Reading the interface of a minibinder against an archaeal dUTPase

The starting design is a helical minibinder of 66 residues. It lays its second and third helices, and the loop between them, across strands and loops of the probable deoxyuridine 5'-triphosphate nucleotidohydrolase of Archaeoglobus fulgidus.

Target sequence: MAVLSGDEIRKLIQKEGLIRDYVDLETQIQPNGFDCTLRSVYRLRGCGRVDFDNSRRELPELEEVEFRDWVYLPKGVYRAKLNEVVRLGNDIMAIARPRSTLIRCGANVLTAVWDAGYEGRSEVSIVVHNDYGIWLSRNARIIQLVFIRLSSPTKGYEGVYKGENIDS

Starting design: GRLTPIELIEKGIAELKRMAEEEGNEKAAEWHEMYQQALEQAKALEWSDSSLQSLVKSIEWVIERL

In silico complex, binder last:
Amino acid sequence: MAVLSGDEIRKLIQKEGLIRDYVDLETQIQPNGFDCTLRSVYRLRGCGRVDFDNSRRELPELEEVEFRDWVYLPKGVYRAKLNEVVRLGNDIMAIARPRSTLIRCGANVLTAVWDAGYEGRSEVSIVVHNDYGIWLSRNARIIQLVFIRLSSPTKGYEGVYKGENIDS
Amino acid sequence: GRLTPIELIEKGIAELKRMAEEEGNEKAAEWHEMYQQALEQAKALEWSDSSLQSLVKSIEWVIERL
């Protein structure tokens, strides 16, 4: 089990399409990860419901905060789409952390785990704790993905979000 | 009377415009464009009072540093 280096990530992008729709490959490749970029931001409208087997799952609606080059986000909680489409084989998973710059600006970026076999344009949550808010540019680098090779391949992701947002 | 959050933001935007045009402040010109867009978004989406207060704090902070 090993964390992929930047060189391994680059190689997998080229050979297997690990990541696509990035803005600039060389800037986004990191020594042991890949920086993903801001595509679009949404306010949450409505209540959510979460249960054990997802049979009663309800998600709030999304209201897009449209912007040109820069978006101002007041203190609050938002959903965001990343530019990048991630395509994982059955032997690689990923986790992420916000870039330190967001933390220093009083914001967090919350993610789920990327399960092996997942493919999609991922969504994240942006939490702005700063009373003064934050300015984010279009294509701002907001998280770093860390890719972890499984010790053995597994049955791939079959959840409802497989293939999400690829064309949007 | 006391200015509403929207009126405070409008006052700040007018000051950024004045600094850009009368003082040639290039940073103020950039911020002027950005805060105009933010105010338009705030009105279009009918932002809550707390969200408007964040924007007030933001623009006032920026102006004080120019």

Every structure and every statement about binding here comes from prediction, not measurement.

In the binder's second helix, Trp31, Met34 and Tyr35 gather around target Trp135, while Gln41 and Leu45 meet target Val65. The loop and third helix cover target Tyr72, Pro74, Asp131 and Tyr132. All mutations are in the binder.

The first variant, p.Trp47Tyr, changes a loop residue that rests on target Tyr72 and Pro74. It is predicted to bind slightly more tightly and becomes the running best. Tyrosine keeps Pro74 and trades Tyr72 for target Arg43, whose flat, charged end may suit an aromatic neighbour.

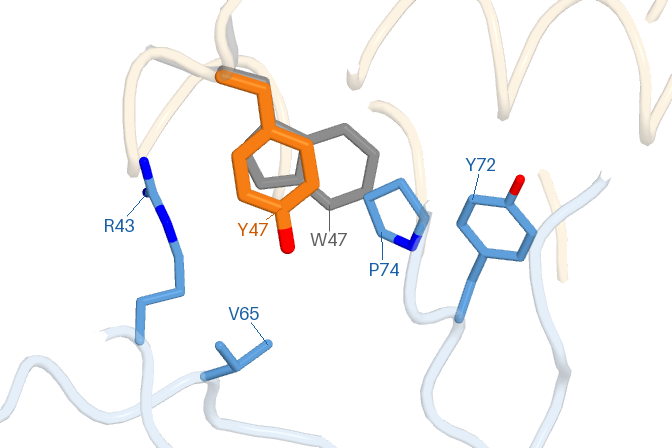
The p.Trp47Tyr site with target Arg43, Tyr72 and Pro74, showing the old side chain in gray, the new in orange and target residues in blue. Only one of the repeated predictions is pictured each time, with dashes for its possible hydrogen bonds; some don't hold up in repeat predictions, and the text doesn't count them.

In p.Gln37Phe + p.Gln41Met, the first glutamine grazes target Arg68, and the second touches target Val65 and hydrogen-bonds to the Glu66 backbone. Computed binding is about the same, so neither mutation is kept. Phe37 lies against Arg68 and Met41 against Val65 and Glu66, but that hydrogen bond goes, as does one from binder Tyr35 to target Trp135. Gains and losses may cancel.

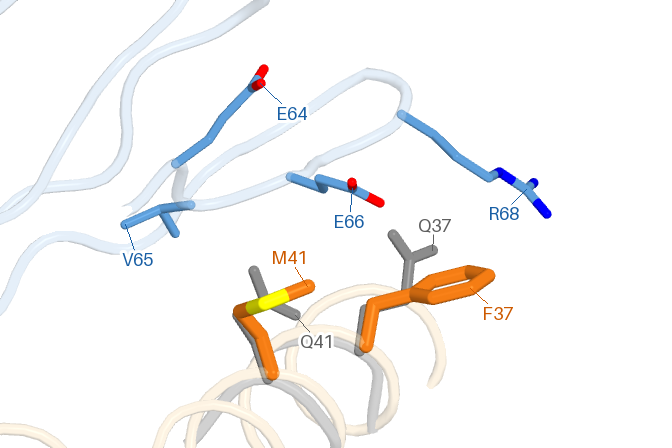
The mutations p.Gln37Phe + p.Gln41Met beside target Val65, Glu66 and Arg68.

The variant p.Gln41Asn + p.Ser54Asp shortens the same Gln41 and replaces a third-helix serine that touches target Pro74 and hydrogen-bonds to the Lys75 and Asp131 backbones. The pair is predicted to be harmless, without displacing the running best. Asn41 keeps the Glu66 bond but leaves Val65. Asp54 forms a salt bridge with Lys75 while binder Lys57 loses its own to Asp131, perhaps an even trade.

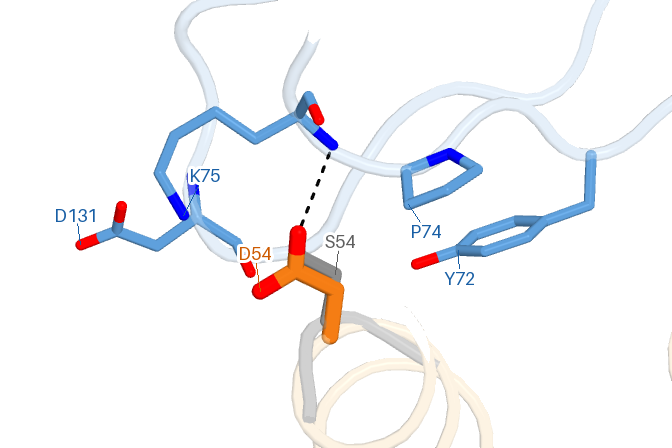
The p.Ser54Asp site with target Pro74, Lys75 and Asp131.

With p.Leu45Asp, a charge replaces a second-helix leucine lying against target Arg43, Glu63 and Val65. Computed binding goes down, and leucine stays. Aspartate forms a salt bridge with Arg43, but it gives up Val65 and sits near the negative Glu63. Repulsion and lost nonpolar contact probably outweigh the new pairing.

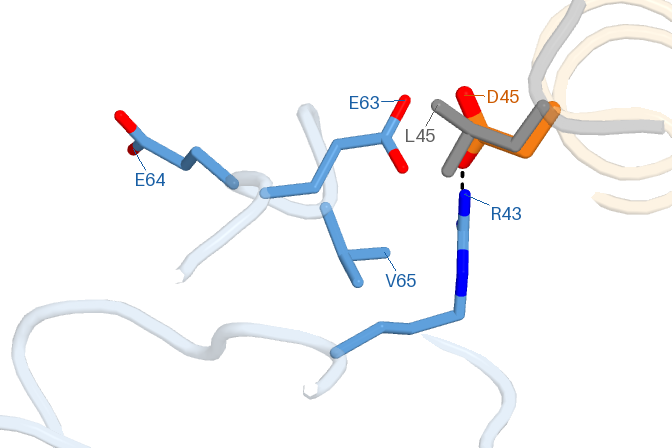
The p.Leu45Asp site among target Arg43, Glu63 and Val65.

The mutation p.Ser54His returns to the serine beside target Pro74, Lys75 and Asp131. It is predicted to impair binding and is dropped. Histidine makes broader contact but loses the hydrogen bond to the Lys75 backbone, and binder Tyr35, Gln41 and Lys57 each lose an interaction. The larger ring may shift how the binder sits.

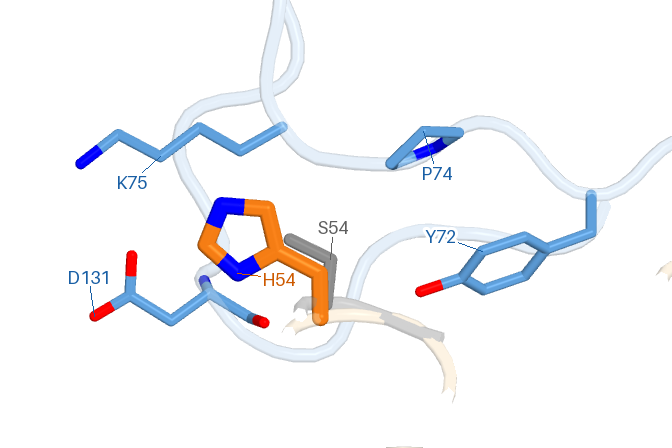
The p.Ser54His site with target Pro74, Lys75 and Asp131.

Two third-helix residues change in p.Ser51Asp + p.Leu55Met, where serine touches target Pro74 and leucine meets target Tyr72. The variant is predicted to bind slightly more tightly, and both mutations carry forward. Asp51 keeps Pro74 and adds a salt bridge to target Arg43, while Met55 preserves leucine's contacts. The bridge is a plausible reason, but neither mutation is tested alone.

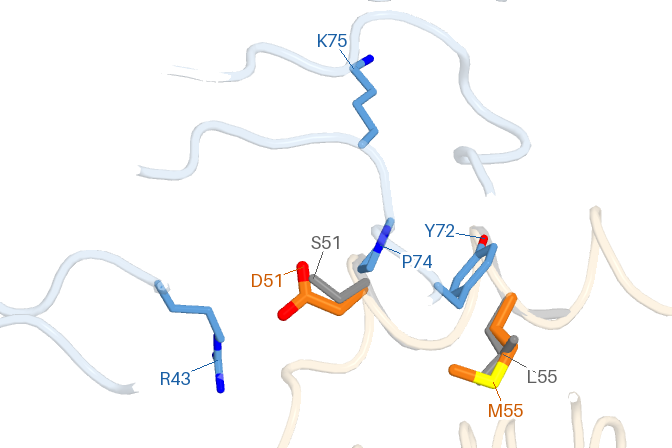
The mutations p.Ser51Asp + p.Leu55Met with target Arg43, Tyr72 and Pro74.

Next, p.Gln37Phe alone replaces the second-helix glutamine that just reaches target Arg68. Computed binding goes up, giving a new running best. The ring settles against target Phe67 and Arg68, probably burying more of that loop. Its earlier pairing with Met41, on a different background, lacked the Phe67 contact and may have masked the benefit.

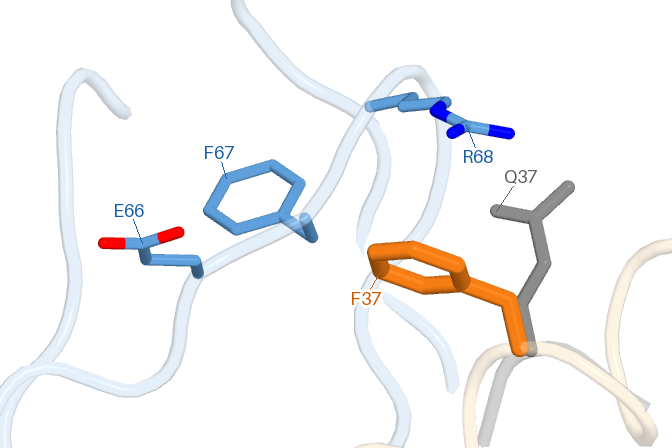
The p.Gln37Phe site beside target Phe67 and Arg68.

The mutation p.Trp31His shrinks a second-helix ring that leans on target Trp135. It is predicted to leave binding about the same and is not adopted. Histidine finds no lasting contact with the target, which suggests that Trp31 contributes little, perhaps because its neighbours also cover Trp135.

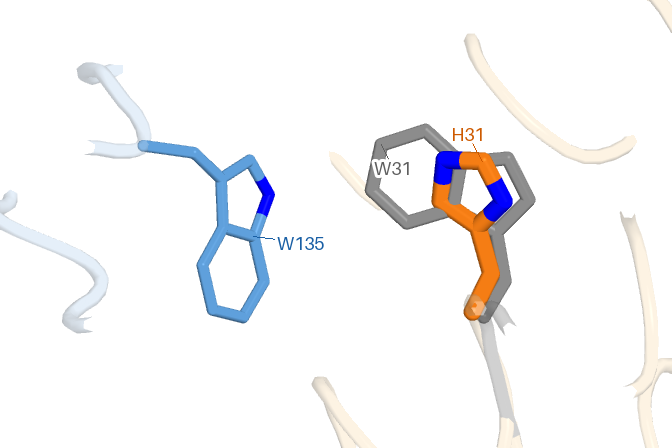
The p.Trp31His site with target Trp135.

In p.Lys57Gln, the original third-helix lysine touches target Tyr132 and forms a salt bridge with Asp131. Computed binding hardly moves, and the running best stands. Glutamine keeps Tyr132 and hydrogen-bonds to the Asp131 backbone, which may compensate for the lost charge pair.

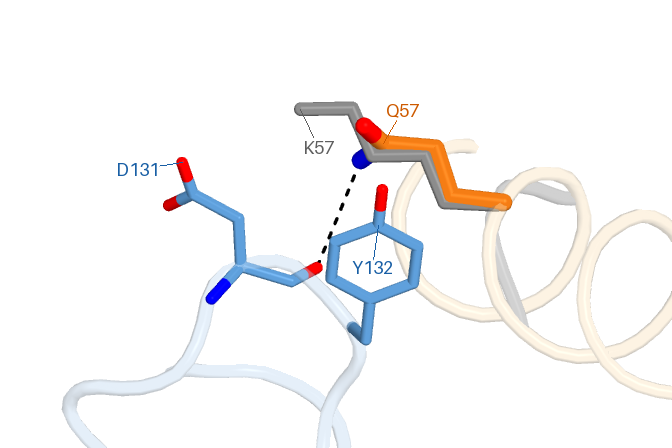
The p.Lys57Gln site with target Asp131 and Tyr132.

The reversion p.Tyr47Trp replaces the loop tyrosine lying against target Arg43 and Pro74. This variant is predicted to bind more weakly, so tyrosine remains. Tryptophan again contacts target Tyr72 and Pro74, and the salt bridges of binder Asp51 and Lys57 disappear. Tyrosine may help hold Arg43 where Asp51 can reach it.

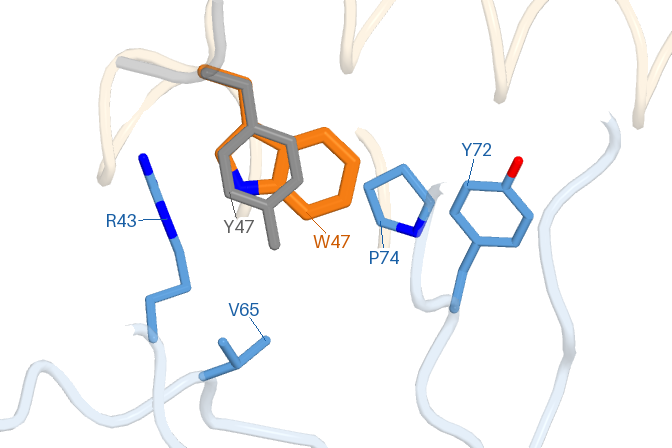
The p.Tyr47Trp site with target Arg43, Tyr72 and Pro74.

The variant p.Phe37His + p.Ser54His alters the ring on target Phe67 and Arg68 and the serine by target Pro74 and Asp131. It is predicted to be slightly harmful and is set aside. His37 retains only Arg68, His54 adds contact with target Lys75, and binder Glu33 gains a salt bridge to Arg68. That bridge may soften the loss, though the two mutations' effects cannot be separated.

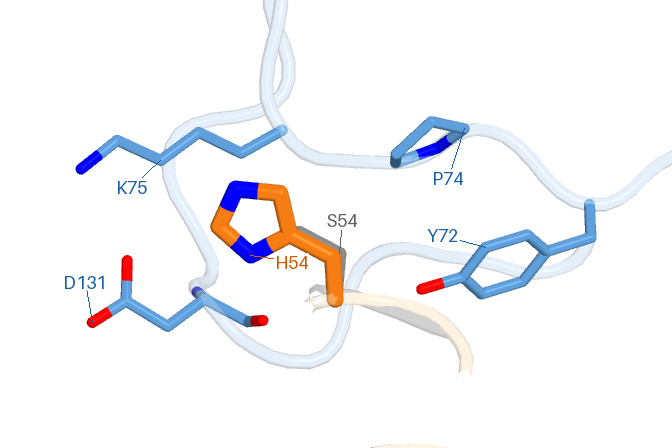
The p.Ser54His site among target Tyr72, Pro74, Lys75 and Asp131.

In p.Met55Leu + p.Ser58Ala, both original third-helix residues touch target Tyr72. Computed binding goes down, and neither mutation is kept. Both replacements still touch Tyr72, so the local contacts do not explain the result, although farther away binder Phe37 loses target Arg68.

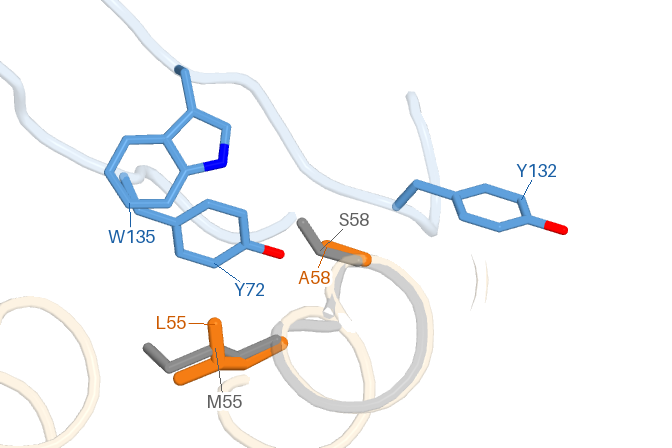
The mutations p.Met55Leu + p.Ser58Ala with target Tyr72, Tyr132 and Trp135.

With p.Tyr47Val, a short, branched side chain replaces the ring spanning target Arg43 and Pro74. The variant is predicted to bind far more weakly and is discarded. Valine only brushes Arg43 and misses Pro74, while the backbone hydrogen bond of binder Leu45 moves from target Arg43 to target Arg45. Valine seems too short to fill the site.

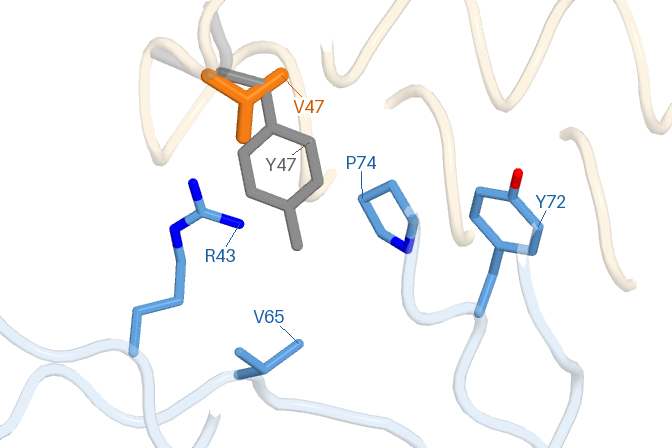
The p.Tyr47Val site with target Arg43, Val65 and Pro74.

The mutation p.Tyr47Gln puts a flexible, polar side chain in place of that same ring on target Arg43 and Pro74. Computed binding falls steeply, and tyrosine stays. Glutamine scarcely reaches either residue, and binder Asp51 loses its bridge to Arg43. Length without a broad ring appears insufficient.

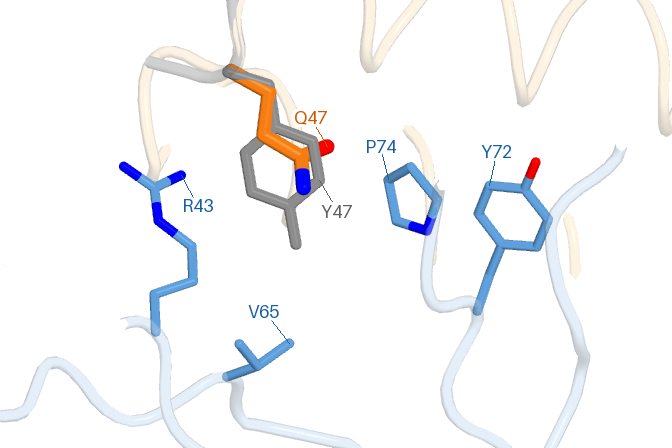
The p.Tyr47Gln site with target Arg43, Tyr72 and Pro74.

The best design overall carries p.Gln37Phe + p.Trp47Tyr + p.Ser51Asp + p.Leu55Met. It is predicted to bind far more tightly than the start, with a confidently modelled interface.

Final design: GRLTPIELIEKGIAELKRMAEEEGNEKAAEWHEMYQFALEQAKALEYSDSDLQSMVKSIEWVIERL

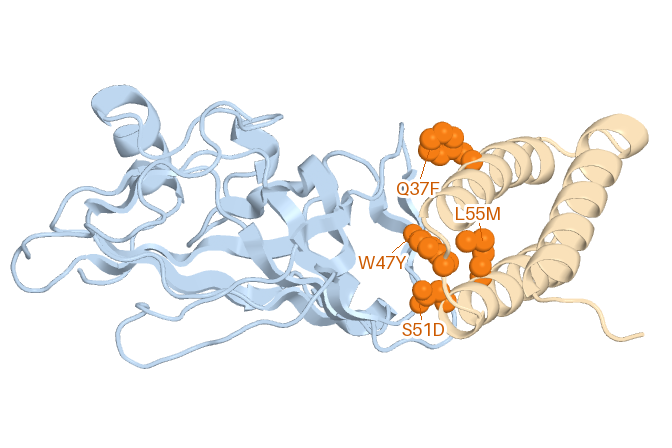
The whole final complex, with the target pale blue, the binder pale orange and side chains that differ from the start as orange spheres.

For this target, the predictions favor an aromatic ring at binder position 47, preferably tyrosine against target Arg43 and Pro74, and phenylalanine at 37 against target Phe67 and Arg68. They also favor nonpolar leucine at 45, a small residue at 54, and Asp51 facing target Arg43 in combination with Met55 and Ser58 on target Tyr72. Binder Met34 and Tyr35 cover target Trp135, and binder Trp61 covers target Tyr132, though none of the three is varied. Positions 31 and 57 tolerate the replacements tried. The predictions argue against valine or glutamine at 47, histidine at 54, and a negative charge at 45 beside target Glu63.